The target is the copper chaperone PCu(A)C from Pseudomonadota.

Target sequence: MRFSATTALALALLTAAPPVLAGGEDVVARDAWSRASIGTSRPGAAYMTLQNNGGEPVVVTGLRTDLAMMPMIHATATDEHGVSRMTHMEELEIPAGEAVALAPGGLHLMLMDLQRPMVEGEIFSLTVDFSDGEKISVEVPILGIAARVPAD

Starting nanobody, numbered sequentially along the chain: QVQLVESGGGVVQPGRSLRLSCAASGSTSGIDVMGWYRQAPGKQRELVASIEVGDGSTNYADSVKGRFTISRDNSKNTMYLQMNSLKPEDTAVYYCYAVVYLDDDYDPDNFEEYWGQGTQVTVSS

This is the structural model for those sequences.
């Protein structure tokens, strides 16, 4: 009888621990905030910085919250003719070791189809989904109707 | 520019009613939303009610649902808050506000807001 099976089993155990690779669990949200809404008929807006502390790029592929039926990311883009437009982004890449800011004048987290008003002084929960199947949960404070920066 | 002037505040007993008015002037044709905030002593300003100018959709804080009614008249220059069954906890300065969205695409950063000076409502026995 040949002992080839014992050598193959030892190699398989060494390859079973790849969770050190970067993924959505290496993303940290910081400086999260949102603006109070006026009623429910206009989209809400939220902002944060997504920091990828991992060694591989990650891609945001989805957003979920009880507050809105269609949370999504929009970008303000200026074309070659100088015209600014809001562009829906289905995916957002966060390069390895880098951060992407969602901030006024740039990328927005739009809360489409609000299910209830965003009330100043409350906090809502947002789930961010990544292409590798991982997710993070972000607690987002709701600031005043004219807020433009995170709370002090 | 939009100017907002509240009126109709006063001192009333619990269970009574008041009607607040907000007269808008200036560039009023661009107003997208109007509404009422209130601020009680030592508390943060809170939304009371709002109305969308275009479709008449309304929203109310839970604390005032069924007691307060927001409306606009057909002239589009005056908004009202009918306050029924008033309680001591309704005591506050009530502010009219208006929002003008500057972008048809609902850019969340491209808006102007306007506030009135406030009118005092005191509910006490």

All structures and effects on binding here come from computation, not measurement, and may be mistaken.

## Step 1: E113L

E113L changes a glutamate in the binder's CDR3, whose contacts are unknown because the starting design cannot be placed reliably on the target. Predicted affinity is higher. The leucine rests against target loop residues I145 and A146, a nonpolar patch that probably suits it better than a charged side chain. This variant becomes the current lead.

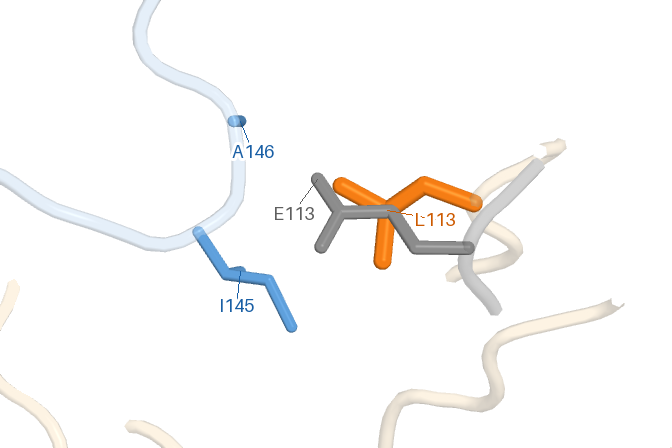
E113L beside target I145 and A146, with the old side chain gray, the new one orange and target residues blue. These views use one predicted model apiece and draw its polar contacts as dashes; the text follows the consensus of the predictions, so the two can differ.

## Step 2: S50D

The binder's S50, in CDR2, has no consistent contact with the target and is replaced by aspartate. The result is a predicted gain. D50 hydrogen-bonds to the backbone of target G39, and binder V33 now sits against the same glycine. Glycine leaves its backbone accessible, and the carboxylate likely anchors CDR2 there. S50D joins E113L in the current lead.

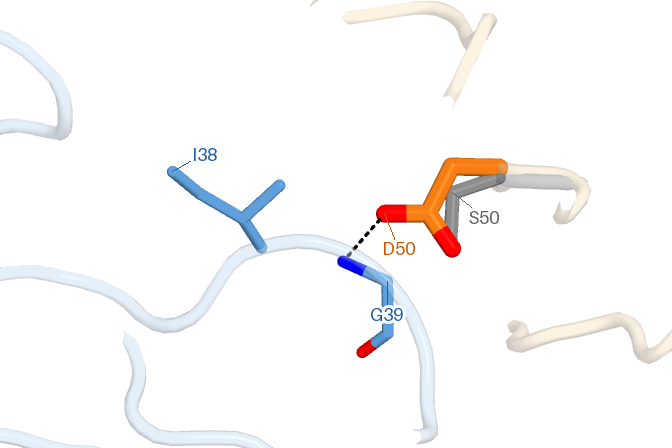
S50D near target I38 and G39, with the old binder laid onto the new pose.

## Step 3: D105F and D109Y

Both replacements put aromatics in CDR3. Binder D105 has no regular partner. Binder D109 forms a salt bridge with target R35, hydrogen-bonds to Y47 and H108, touches P104 and makes a backbone hydrogen bond to R148. A large predicted loss follows, and the model finds no dependable binding position. Removing the D109 network is the likelier cause, though this pair alone cannot show it.

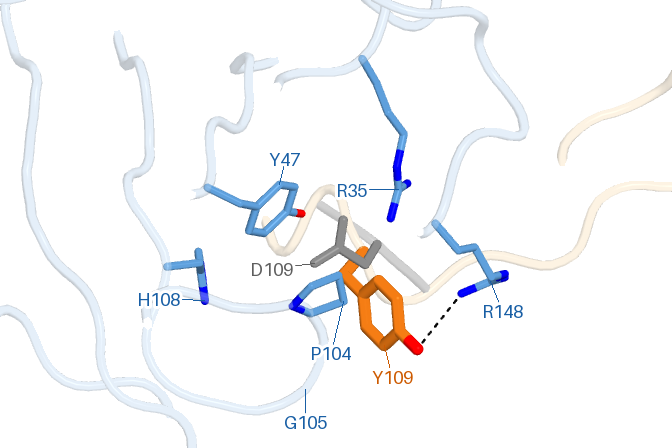
D109Y with target R35, Y47, P104, H108 and R148.

## Step 4: D109Y

D109Y now comes alone, replacing the binder aspartate that links target R35, Y47 and H108. Predicted affinity is much lower. The tyrosine lies against target R35, P104 and R148, but the salt bridge and hydrogen bonds are gone. This polar site appears to need a compact, negative group, and D109Y is enough to account for the loss in step 3.

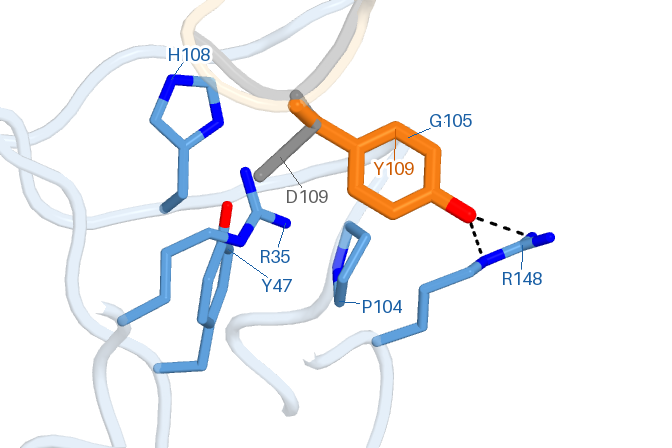
D109Y among target R35, Y47, P104, H108 and R148.

## Step 5: P108M

Methionine replaces the binder's CDR3 proline, which contacts target A45, M86 and M110 and hydrogen-bonds through its backbone to R35. This brings a large predicted loss. M108 keeps the R35 bond and touches target P43 and A45, but leaves both target methionines. Hydrogen bonds from binder D109 to target H108 and from binder E52 to the target S41 backbone also disappear. Proline's rigidity probably holds CDR3 in a shape that fits.

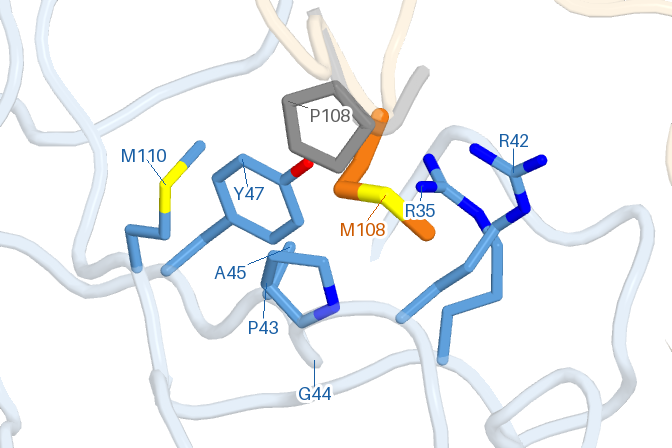
P108M near target R35, P43, A45 and M110.

## Step 6: D109Y and F111I

D109Y again removes the binder's charged partner for target R35, this time with F111I. Binder F111, also in CDR3, lies against target R35, I38 and R148, with a backbone hydrogen bond to R148. Predicted affinity is lower, though the drop is smaller than with D109Y alone.

Y109 moves toward target I38, G44 and A45 and hydrogen-bonds to the R35 and A36 backbone, while I111 touches only I38. Binder Y97, P108 and E52 each lose a contact. The smaller isoleucine may give the tyrosine room, but the new arrangement does not seem to make up for the salt bridge.

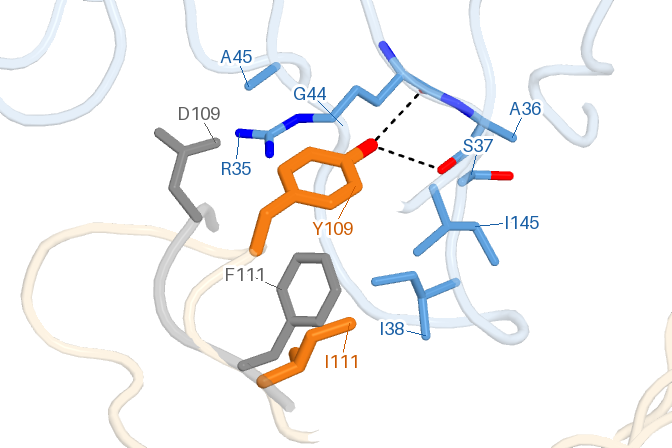
D109Y and F111I with target R35, A36, I38, G44 and A45.

## Step 7: D105F

On its own, D105F swaps a binder aspartate with no lasting target contact for phenylalanine. Predicted affinity is essentially unchanged. The ring finds no stable partner either, which likely explains the indifference, and the replacement is not kept at this step.

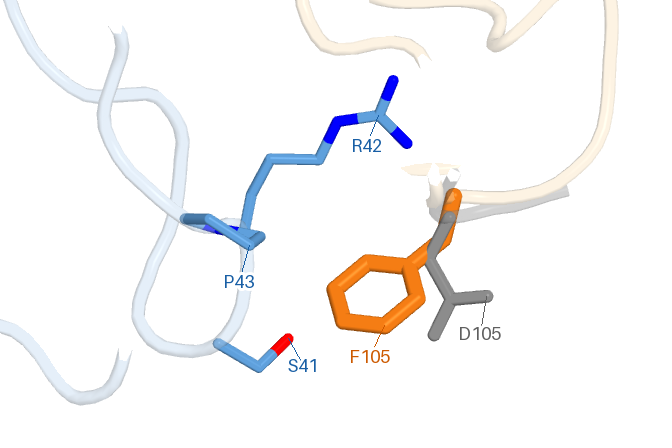
D105F near target S41, R42 and P43.

## Step 8: F111K

Lysine takes the place of the binder ring that rests on target R35, I38 and R148. Predicted affinity falls sharply. K111 brings a positive charge close to target R35, so repulsion is a plausible cause. CDR2 is disturbed too: binder D50 and E52 lose their hydrogen bonds to the target G39 and T40 backbone, despite a new salt bridge between E52 and target R42.

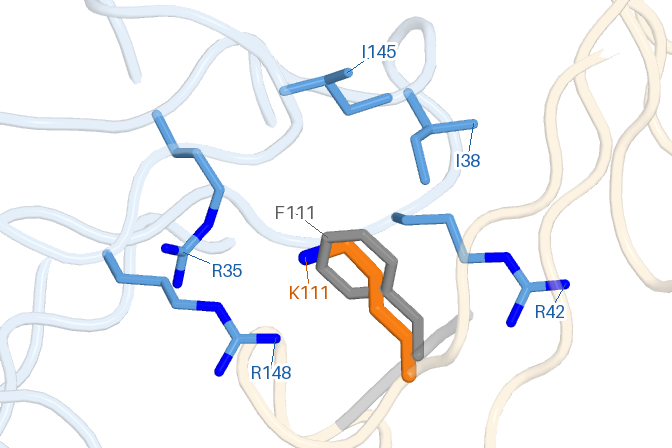
F111K with target R35, I38, R42 and R148.

## Step 9: Y106D

The binder's Y106, in CDR3, only grazes target M86 and M110, and becomes aspartate. There is no clear predicted gain or loss. D106 sits against target M86, suggesting that the ring contributes little here. The current lead keeps its tyrosine.

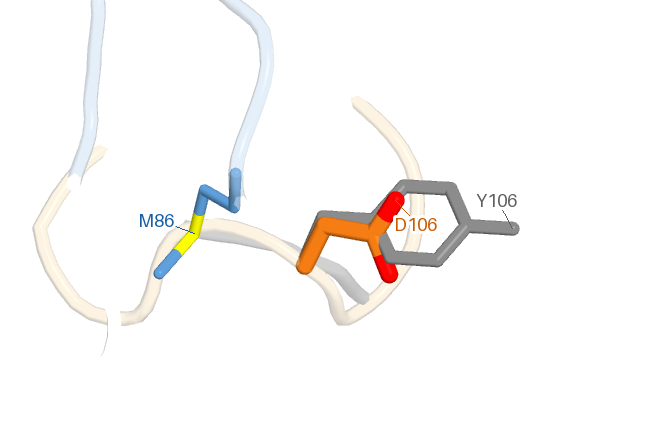
Y106D beside target M86.

## Step 10: D105F and Y106D

These replacements combine at binder D105, which has no firm contact, and Y106, which brushes target M86 and M110. Predicted affinity holds about level. F105 skims target R42 and M86, and D106 skims M86. Such light contacts are probably too marginal to matter, and the pair is set aside.

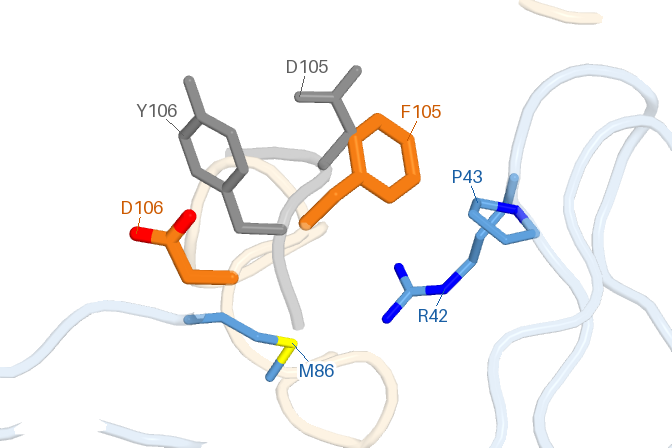
Y106D and D105F near target R42, P43 and M86.

## Step 11: S57I

S57I enlarges a binder CDR2 residue that lightly touches target T40. The prediction hardly moves. I57 only brushes target T40 and S41, apparently too peripheral to bury much surface. Binder Q44 gains a hydrogen bond to target E120, and binder E52 draws closer to the G39 loop as V33 leaves G39, to no net effect. The serine stays.

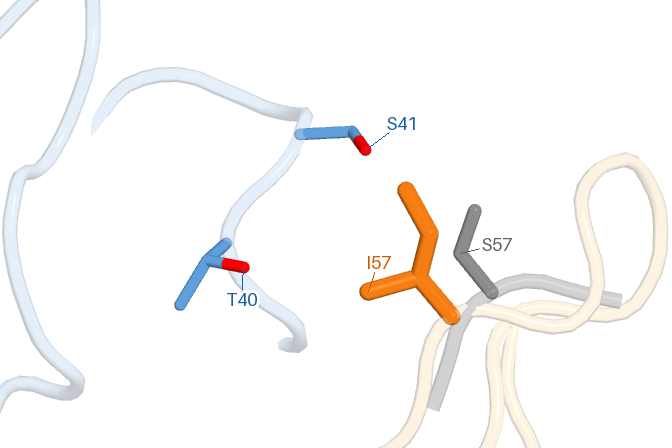
S57I beside target T40 and S41.

## Step 12: T58D and Y106S

Binder T58 in CDR2 has slight contact with target T40, as binder Y106 does with target M86 and M110. With aspartate and serine in their places, predicted affinity is about the same. D58 still grazes target T40, and S106 meets P43. Both positions seem to lie at a tolerant edge of the interface, and neither replacement is carried forward.

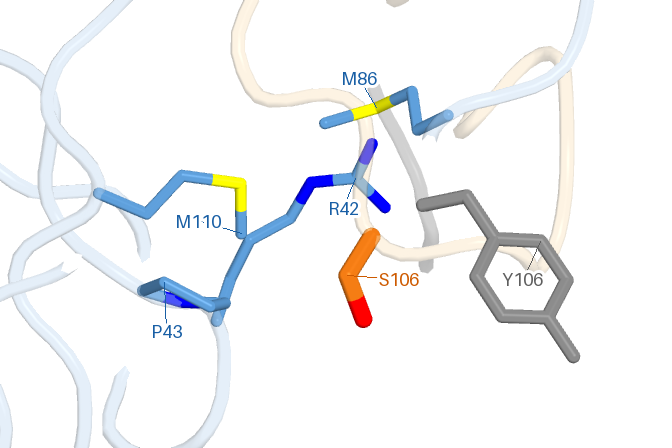
Y106S near target R42, P43, M86 and M110.

## Step 13: P108T and D109Y

This step replaces the binder proline on target A45, M86 and M110 together with the aspartate bonded to target R35, Y47 and H108. The predicted loss is large, and no reliable complex emerges. D109Y does comparable damage alone, so the threonine's share is unknown.

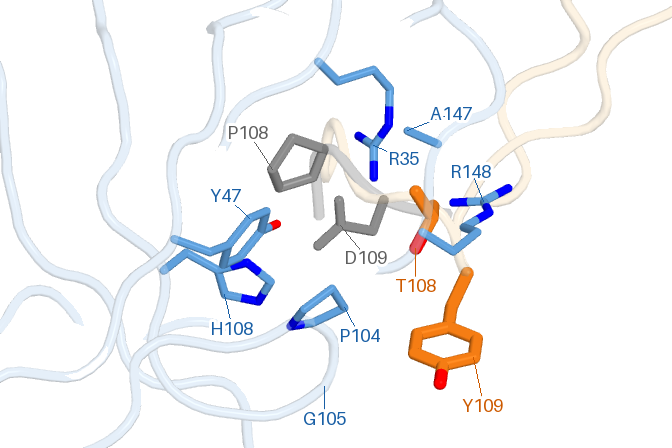
D109Y and P108T, laid onto the earlier design's pose, near target R35, Y47 and H108.

## Step 14: D50S and E52S

Serines replace binder D50, which hydrogen-bonds to the target G39 backbone, and E52, which bonds to the T40 and S41 backbone and the S41 side chain. Predicted affinity is far lower, with the binder's placement uncertain. Short, neutral serines probably cannot grip this loop as carboxylates do. D50S undoes step 2, but E52S is not tested separately.

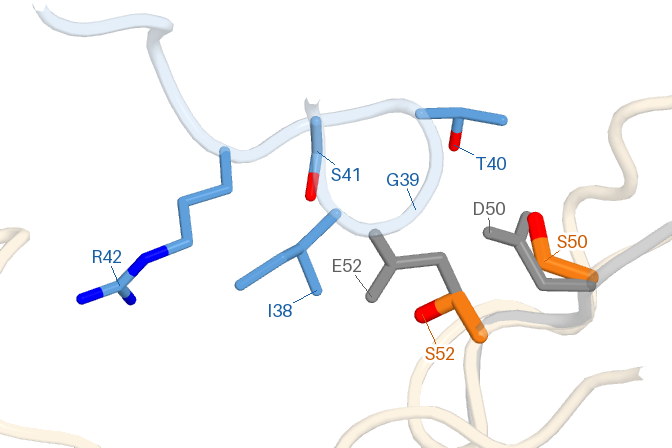
E52S and D50S, laid onto the earlier design's pose, along target G39, T40, S41 and R42.

## Step 15: Y97R and D109S

Binder Y97, at the base of CDR3, rests on target I145, while binder D109 pairs with target R35 and bonds to Y47 and H108. Replacing them with arginine and serine gives a large predicted loss and no trustworthy pose. Charge beside a nonpolar patch and a missing salt bridge could each be responsible.

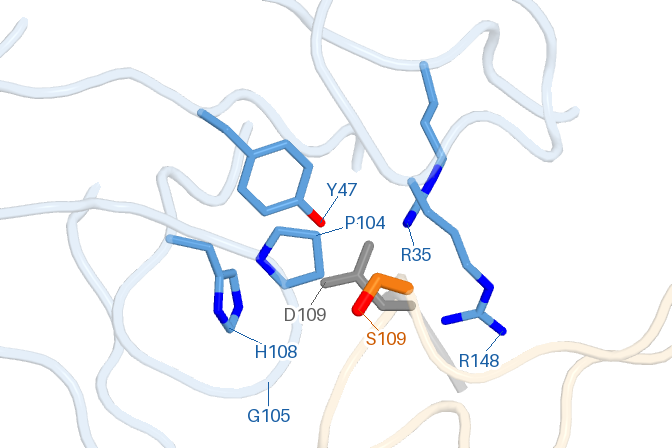
D109S with target R35, Y47, P104 and H108.

## Step 16: D105F and F111I

D105F, at a binder position without a settled contact, is paired with F111I, which replaces the ring on target R35, I38 and R148. Predicted affinity is higher, and both enter the current lead.

F105 now rests on target M86, while I111 only grazes I38. Binder E52 gains a salt bridge with target R42, and binder D107 a hydrogen bond to target H108. The smaller residue at 111 may let the loops settle differently. D105F alone makes no difference, but F111I is never tested alone, so the gain may need both.

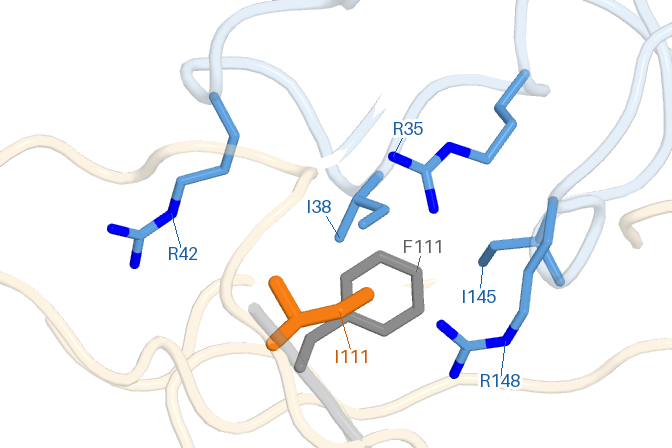
F111I near target R35, I38, R42, I145 and R148.

## What the predictions favor

The best design carries S50D, D105F, F111I and E113L. Its predicted affinity is far higher than that of the start, with moderate confidence in the modelled interface.

Final sequence: QVQLVESGGGVVQPGRSLRLSCAASGSTSGIDVMGWYRQAPGKQRELVADIEVGDGSTNYADSVKGRFTISRDNSKNTMYLQMNSLKPEDTAVYYCYAVVYLDDFYDPDNIELYWGQGTQVTVSS

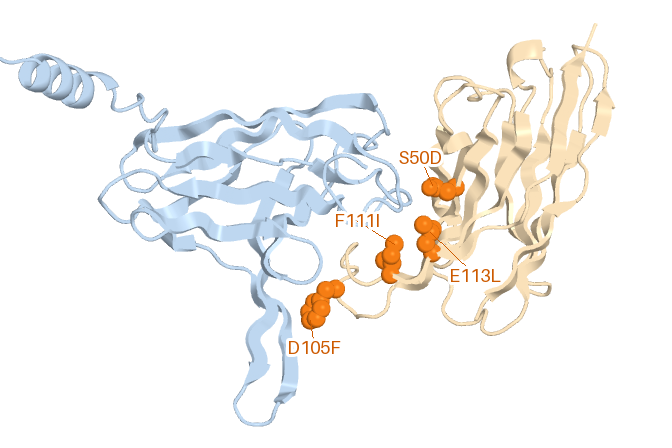
The final complex, with the target pale blue, the binder pale orange and side chains that differ from the start as orange spheres.

The predictions favor acidic side chains at the target's polar sites. Binder D109 engages target R35, Y47 and H108, and every variant lacking it has lower predicted affinity. The neighboring binder P108 fits against target G44 and A45, where a rigid proline seems to suit. Binder D50 and E52 hold the backbone of target G39 to S41, while binder E52 and D32 pair with target R42.

Hydrophobic side chains are favored around target I145, which is covered by binder L113, Y97, Y37 and W115. Binder F105 with I111 is favored as a pair, whereas binder positions 57, 58 and 106 are indifferent to the replacements tried.

The changes to avoid are a positive charge at binder 111 near target R35, loss of the aspartate at binder 109 or the proline at 108, and removal of the CDR2 carboxylates.